# Shaping a nanobody against a rhodanese domain protein

The nanobody covered a surface of helices, strand and loops on a rhodanese domain-containing protein from Fistulifera solaris. The helices offered mostly nonpolar side chains, the strand offered hydrogen-bonding groups, and the loops were rich in positive charge. All structures and outcomes here were computed, so every statement about binding is a prediction, not a measurement.

Target sequence: MMTTRTIQEDAILATPEEIRTLLAKDNTVILDVRGPEEILETGYLKTKRPSEKRPHRWIQLACTRTEASLLELTMDSLFDTKDQPILIHCKSGKRASLAKRVLEKAGYTNVWNAGGWNDVEPFVVKE

Starting nanobody: EVQLVESGGGVVQPGGSLRLSCVASRILSIFDVMAWYRQTPGNQRDWLATIFPLDTTAYADSVKGRFTVSRDNAKNTVYLQMNSLRPEDTALYYCRDVSHDYWGQGTLVTVSS

Co-folded model of the target and the binder:
Amino acid sequence: MMTTRTIQEDAILATPEEIRTLLAKDNTVILDVRGPEEILETGYLKTKRPSEKRPHRWIQLACTRTEASLLELTMDSLFDTKDQPILIHCKSGKRASLAKRVLEKAGYTNVWNAGGWNDVEPFVVKE
Amino acid sequence: EVQLVESGGGVVQPGGSLRLSCVASRILSIFDVMAWYRQTPGNQRDWLATIFPLDTTAYADSVKGRFTVSRDNAKNTVYLQMNSLRPEDTALYYCRDVSHDYWGQGTLVTVSS
């Protein structure tokens, strides 16, 4: 019988400390797998790279909980290397979970599910 | 470093049309998120339109139906087609590379009779 830790491990969400560590790296790419309407409603994860005054690269590419075909077809053109840190989020983390599995199956080794907007919103850089 | 250069601004009568161009110094792809903003004196920049991966677009209510964002990646160019222009559309218009957070220097649009 499953436990709460088993459910957590299946979802495998980055902790706030892990997110902070990833955002301390200049080459981390943020992958937002929400649709455009969701982004217009909340904004997006605009951050600040430690070595520069500009945010981490931000990529939007919609996925669903069951379909990530567009990511699968295009991922090699989106990212620089297979070990590049990739921080994925969506509204609640479930679409990001599929995106993470697709990338990992394709050999990406540094892929993190940051959960949903509520999990990443604290890291948004305010003007 | 990426440079964005807007052009196509000018003086036009109310009801007229203009097409703005934004040429990037880097190769653009269908996965880049690009946007247009405008600014009037004494105010913050207002978001107008965004073009998302695979040319999905979104617009501010104030310009929906009148403005169209598009791109030609072979020319590293993003366009803003502005129709049915009004005096309140008078502003400095900026292109933005949202994915990399670069801004252009702006092109001036004046709508007056």
């Amino acid at each position: 019988m499953m436990t709460t830790r088993t459910i957590q491990e299946d979802a495998i969400l980055a902790t706030p400390e892990e997110i902070r560590t990833l955002l301390a790296k200049d080459n981390t790419v943020i992958l937002d797998v929400r649709g455009p309407e969701e982004i217009l409603e909340t904004g997006y994860l605009k951050t600040k790279r430690p070595s520069e005054k500009r945010p981490h690269r931000w990529i939007q590419l919609a996925c669903t909980r069951t379909e990530a075909s567009l990511l699968e077809l295009t991922m090699d053109s989106l990212f620089d290397t297979k070990d590049q840190p990739i921080l994925i989020h969506c509204k609640s983390g479930k679409r990001a979970s599929l995106a993470k599995r697709v990338l990992e199956k394709a050999g990406y080794t540094n892929v993190w599910n940051a959960g949903g907007w509520n999990d990443v919103e604290p890291f948004v850089v305010k003007e | 470093e990426v440079q964005l250069v807007e052009s196509g601004g000018g003086v036009v009568q109310p009801g007229g049309s203009l097409r703005l161009s934004c040429v990037a110094s880097r190769i653009l792809s269908i996965f880049d998120v690009m946007a247009w903003y405008r600014q009037t004196p004494g105010n913050q920049r207002d978001w107008l339109a965004t073009i998302f991966p695979l040319d999905t677009t979104a617009y501010a209510d104030s310009v929906k139906g009148r403005f169209t964002v598009s791109r030609d990646n072979a020319k590293n160019t993003v366009y803003l087609q502005m129709n049915s222009l009004r005096p309140e559309d008078t502003a400095l218009y900026y292109c933005r590379d949202v994915s990399h957070d670069y801004w252009g220097q702006g092109t001036l649009v004046t709508v007056s009779s």

Residues are numbered sequentially along each chain, without an antibody numbering scheme. At the start, the binder's CDR1 lay against target W58, L61, T74 and L78, while CDR2 covered P36, L40, Q60 and L70. CDR3 met target Y44, K46 and the stretch from R54 to W58. Each variant was made from, and compared with, the best design so far, called the incumbent.

## L54I

The CDR2 substitution L54I ranked lower than the starting design. Leucine had rested against target L70. Isoleucine branches closer to the backbone and may have fitted less well, but the variant could not be placed reliably on the target.

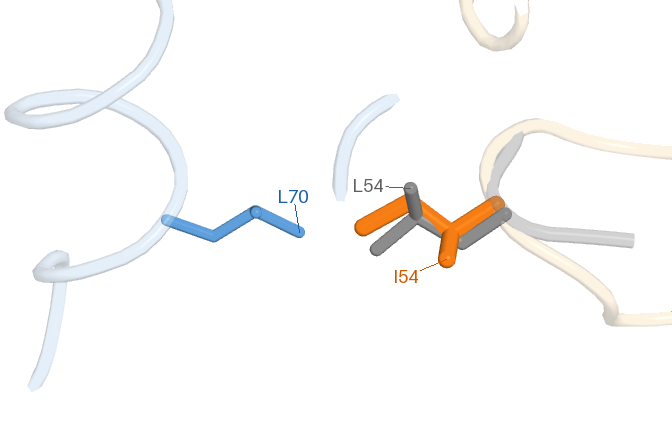
L54I near target L70, overlaid on the earlier pose, with the old side chain gray, the new one orange and target residues blue. These views use one predicted model apiece and draw its polar contacts as dashes; the text goes by what most predictions agree on, which may be fewer bonds.

## Y102R

With Y102R in CDR3, predicted affinity fell. The tyrosine had lain against target R54 and hydrogen-bonded to it. No dependable pose emerged, although an arginine facing another arginine would plausibly be repelled.

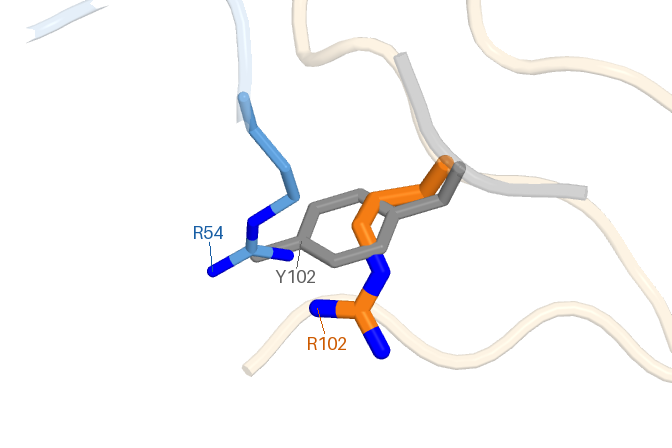
Y102R beside target R54.

## V33I+L54V+D101F

V33I+L54V+D101F was strongly disfavored by the calculation. Binder V33 had touched target W58, L54 had touched L70, and D101 had formed a salt bridge with K46. Phenylalanine cannot supply that charge pairing, but the variant's placement was uncertain and no single substitution could be blamed.

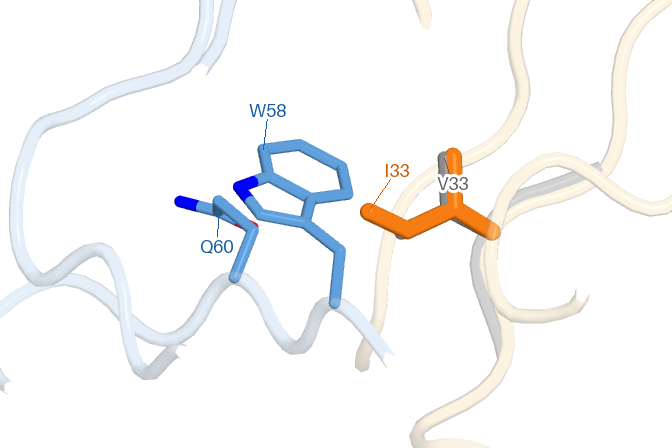
V33I overlaid on the earlier pose, with target W58 and Q60.

## P53T+T56F+H100Y

P53T+T56F+H100Y was predicted to bind far better and became the incumbent. In CDR2, proline 53 had simply rested on target Q60. Threonine, which has the backbone NH and hydroxyl that proline lacks, kept that contact and added backbone and side-chain hydrogen bonds to Q60. Binder F56 stayed on target P36, now offering an aromatic ring.

In CDR3, Y100 kept the histidine's packing against target R57 and hydrogen-bonded to it, while this position's backbone bond to R54 disappeared. Each change was chemically plausible, but the gain could be credited only to the set.

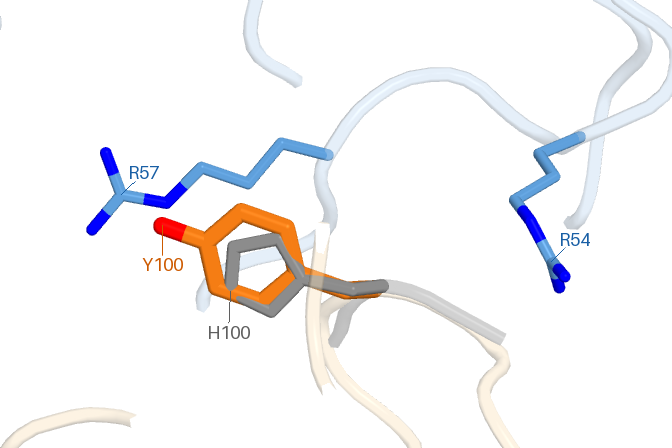
H100Y with target R54 and R57.

## F52Y

F52Y made the new incumbent less likely to bind, by the model. In CDR2, F52 had nestled against target P36, I39 and L40, whereas tyrosine retained only P36. This nonpolar patch probably accommodated the added hydroxyl poorly.

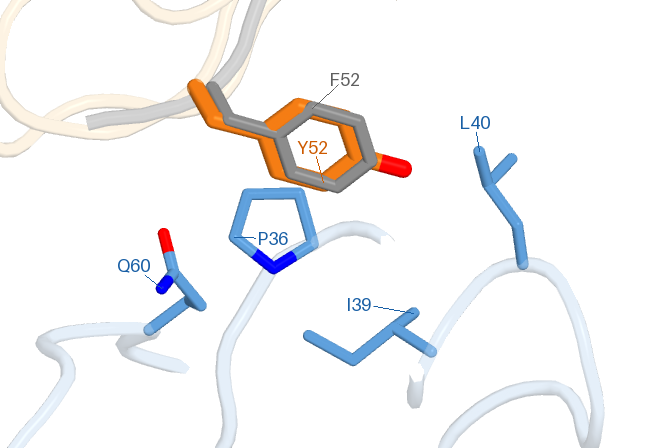
F52Y with target P36, I39, L40 and Q60.

## V33I+L54H+D101S

For V33I+L54H+D101S, predicted affinity fell sharply. No trustworthy pose was available to explain it. Histidine brought polarity to the position that had met target L70, and serine removed the charge that had paired with K46. Isoleucine also added bulk where valine had met target W58.

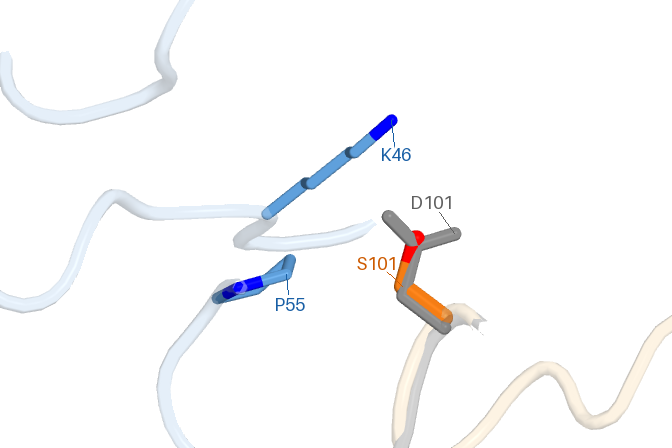
D101S overlaid on the earlier pose, with target K46 and P55.

## V33H

V33H, in CDR1, ranked far lower. Valine had touched only target W58, while histidine also reached I59 and Q60 and hydrogen-bonded to the latter. However, binder T53 lost its packing and backbone hydrogen bond with Q60. The larger residue seemingly gained contacts at the expense of more useful ones nearby.

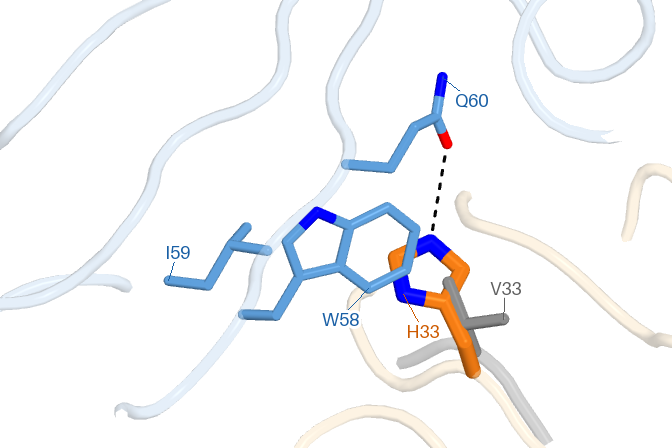
V33H with target W58, I59 and Q60.

## L54F+R96K+Y100K

The calculation strongly disfavored L54F+R96K+Y100K, and the binding geometry was left unresolved. Previously, binder L54 had met target L70, R96 had hydrogen-bonded to Y44, and Y100 had bonded to R57. Lysine at 100 could have been repelled by R57, although the other substitutions may have mattered as much.

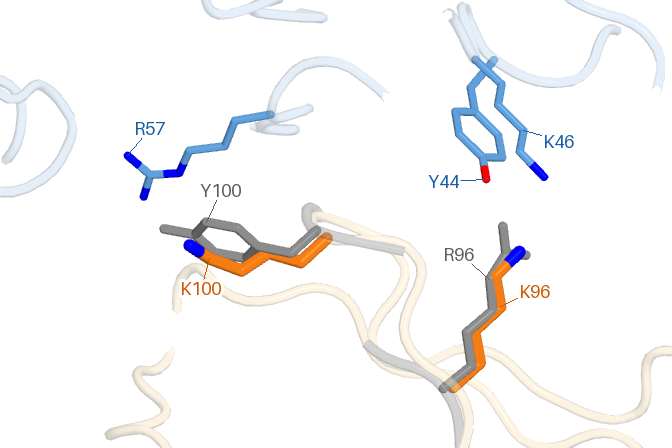
Y100K and R96K with target Y44, K46 and R57.

## V33M+L54W+F56V

V33M+L54W+F56V was much less likely to bind, by the model. The side chains that had faced target W58 and L70 grew, while the one on P36 shrank. All remained hydrophobic, which suggested a problem of shape, though there was no reliable structure to confirm it.

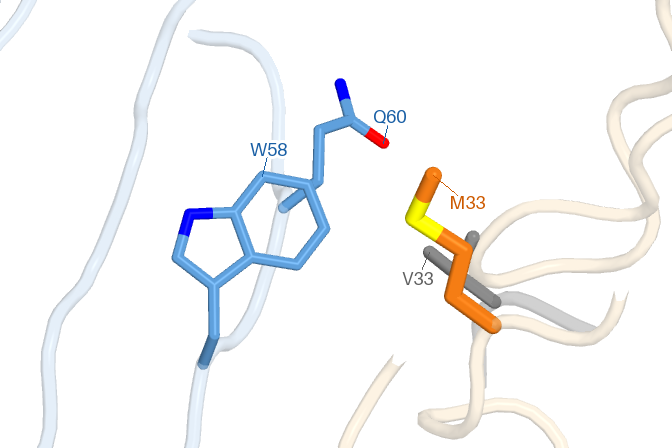
V33M with target W58 and Q60.

## F52H

With F52H, predicted affinity fell steeply, and the model could not settle on a pose. A smaller, more polar ring had replaced the phenylalanine that covered target P36, I39 and L40. Together with F52Y, this suggested that the patch preferred a wholly nonpolar partner.

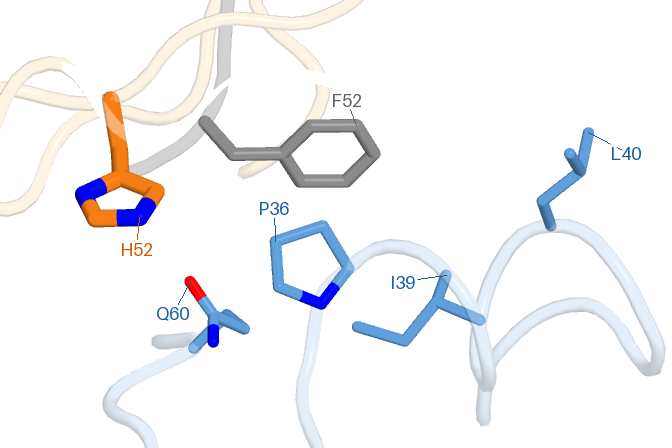
F52H with target P36, I39, L40 and Q60.

## T53S+Y100H+Y102F

T53S+Y100H+Y102F ranked lower. Binder S53 still hydrogen-bonded to target Q60 and also touched L61, and F102 remained against R54. H100, however, only grazed target R54 and R57, losing the tyrosine's packing and hydrogen bond. Elsewhere, binder F52 gained contact with Q60 and binder F31 left L70. The looser fit at R57 was a plausible cause, but was not tested alone.

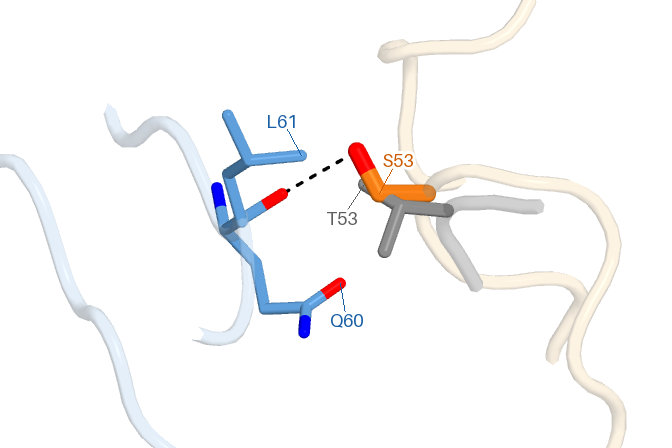
T53S with target Q60 and L61.

## F31S+D101N+Y102R

F31S+D101N+Y102R was predicted to bind far worse and yielded no credible pose. Binder F31 had spanned target L61, L70, T74 and L78, a patch to which serine offers little nonpolar surface. The other substitutions removed the salt bridge partner of target K46 and put arginine where tyrosine had met R54. A more positive CDR3 probably suited these basic loops poorly.

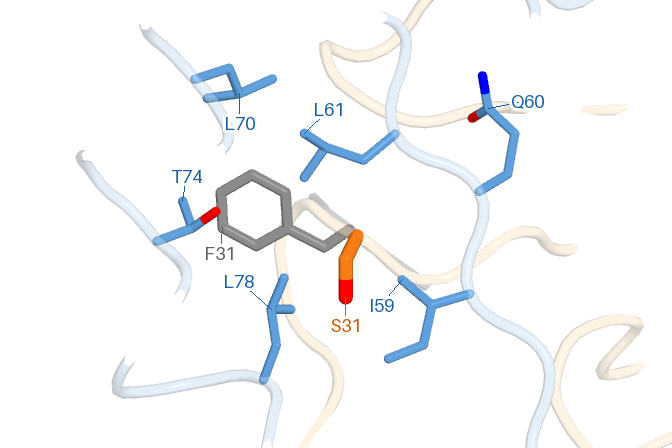
F31S with target I59, Q60, L61, L70, T74 and L78.

## S29N+T53G+F56T

S29N+T53G+F56T ranked far below the incumbent. Binder N29, at a position previously without steady contact, only brushed target S77 and L78. G53 lost the hold on target Q60, although T56 stayed on P36. The pose shifted, separating framework W47 from target L40 and binder L54 from L70. Losing the Q60 anchor may have let the nanobody slide.

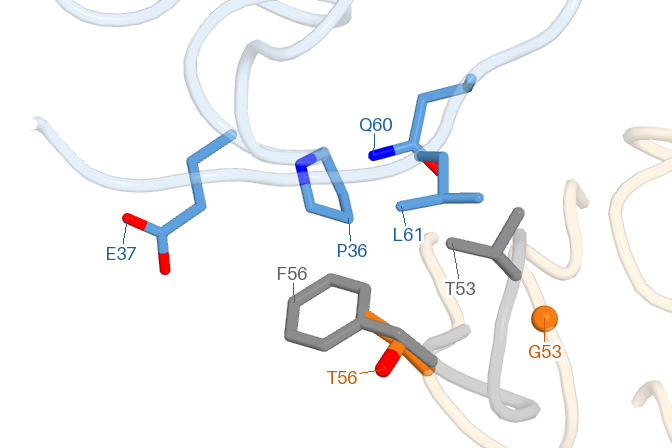
T53G and F56T with target P36, E37, Q60 and L61.

## T53G+L54D+F56T

After T53G+L54D+F56T, predicted affinity fell greatly. The nanobody adopted a different pose, in which these positions gave up target Q60, L70 and P36. Instead, binder D54 formed a salt bridge with target R57 and T56 hydrogen-bonded to it. The new polar contacts apparently could not replace the earlier CDR2 fit.

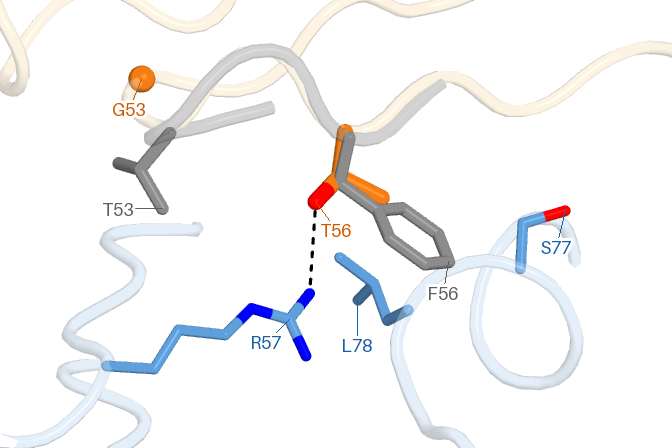
F56T and T53G with target R57, S77 and L78, the old binder overlaid on the new pose.

## F31T

F31T, in CDR1, was favored by the calculation and carried forward. Threonine kept contact with target L61, T74 and L78 but no longer reached L70. A large aromatic ring was evidently unnecessary here, although the contacts did not explain the improvement.

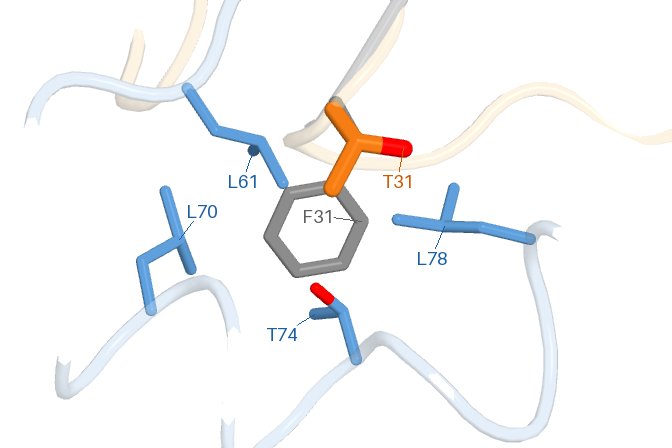
F31T with target L61, L70, T74 and L78.

## S99N

With S99N in CDR3, predicted affinity rose, and this variant became the incumbent. Like serine, asparagine paired backbone to backbone with target W58 and also bonded to that backbone through its side chain. The unchanged contacts left the gain unexplained.

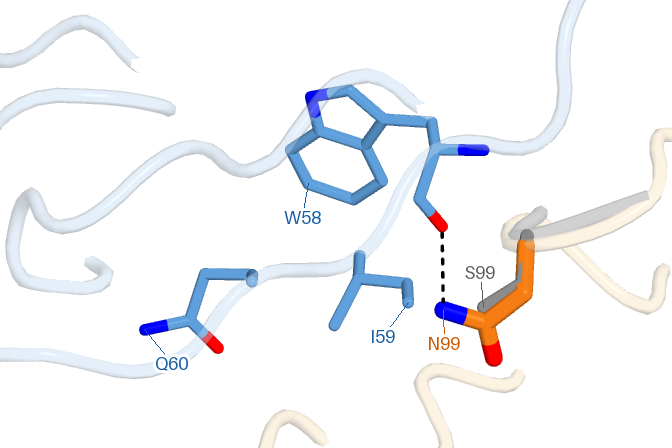
S99N with target W58, I59 and Q60.

## Y100W

Y100W ranked about level with the incumbent, which was retained. Tryptophan lay against target R57 without the tyrosine's hydrogen bond. Either that bond contributed little or the broader ring may have compensated for it.

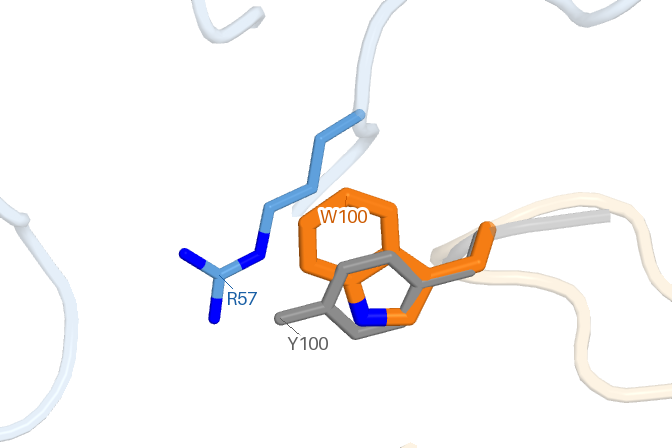
Y100W beside target R57.

## The final design and the target's preferences

The best design carried F31T+P53T+T56F+S99N+H100Y. It was predicted to bind far better than the start, with a confidently modeled interface.

Final nanobody: EVQLVESGGGVVQPGGSLRLSCVASRILSITDVMAWYRQTPGNQRDWLATIFTLDFTAYADSVKGRFTVSRDNAKNTVYLQMNSLRPEDTALYYCRDVNYDYWGQGTLVTVSS

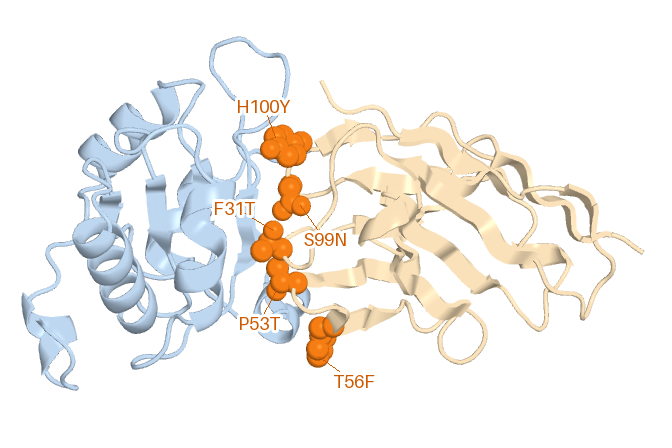
The final complex, with the target pale blue, the binder pale orange and side chains that differ from the start as orange spheres.

The predictions favored a CDR2 that combined nonpolar packing with a polar anchor. Binder F52 covered target P36, I39 and L40, F56 met P36 and E37, L54 met L70, and T53 hydrogen-bonded to Q60. Binder W47 and A58 added packing on target L40. In CDR1, compact side chains were preferred, with T31 against target L61 and T74, and V33 against W58.

In CDR3, the favored arrangement had N99 bonded to the backbone of target W58, a large aromatic residue at 100 against R57, and acidic D101 paired with K46. Binder R96 and V98 engaged target Y44, and Y102 lay against R54.

The calculation disfavored more polar rings at binder position 52, histidine at 33, isoleucine at 54 and arginine at 102. Variants with glycine at 53 or without the negative charge at 101 also ranked far lower, although those substitutions were tested only alongside others.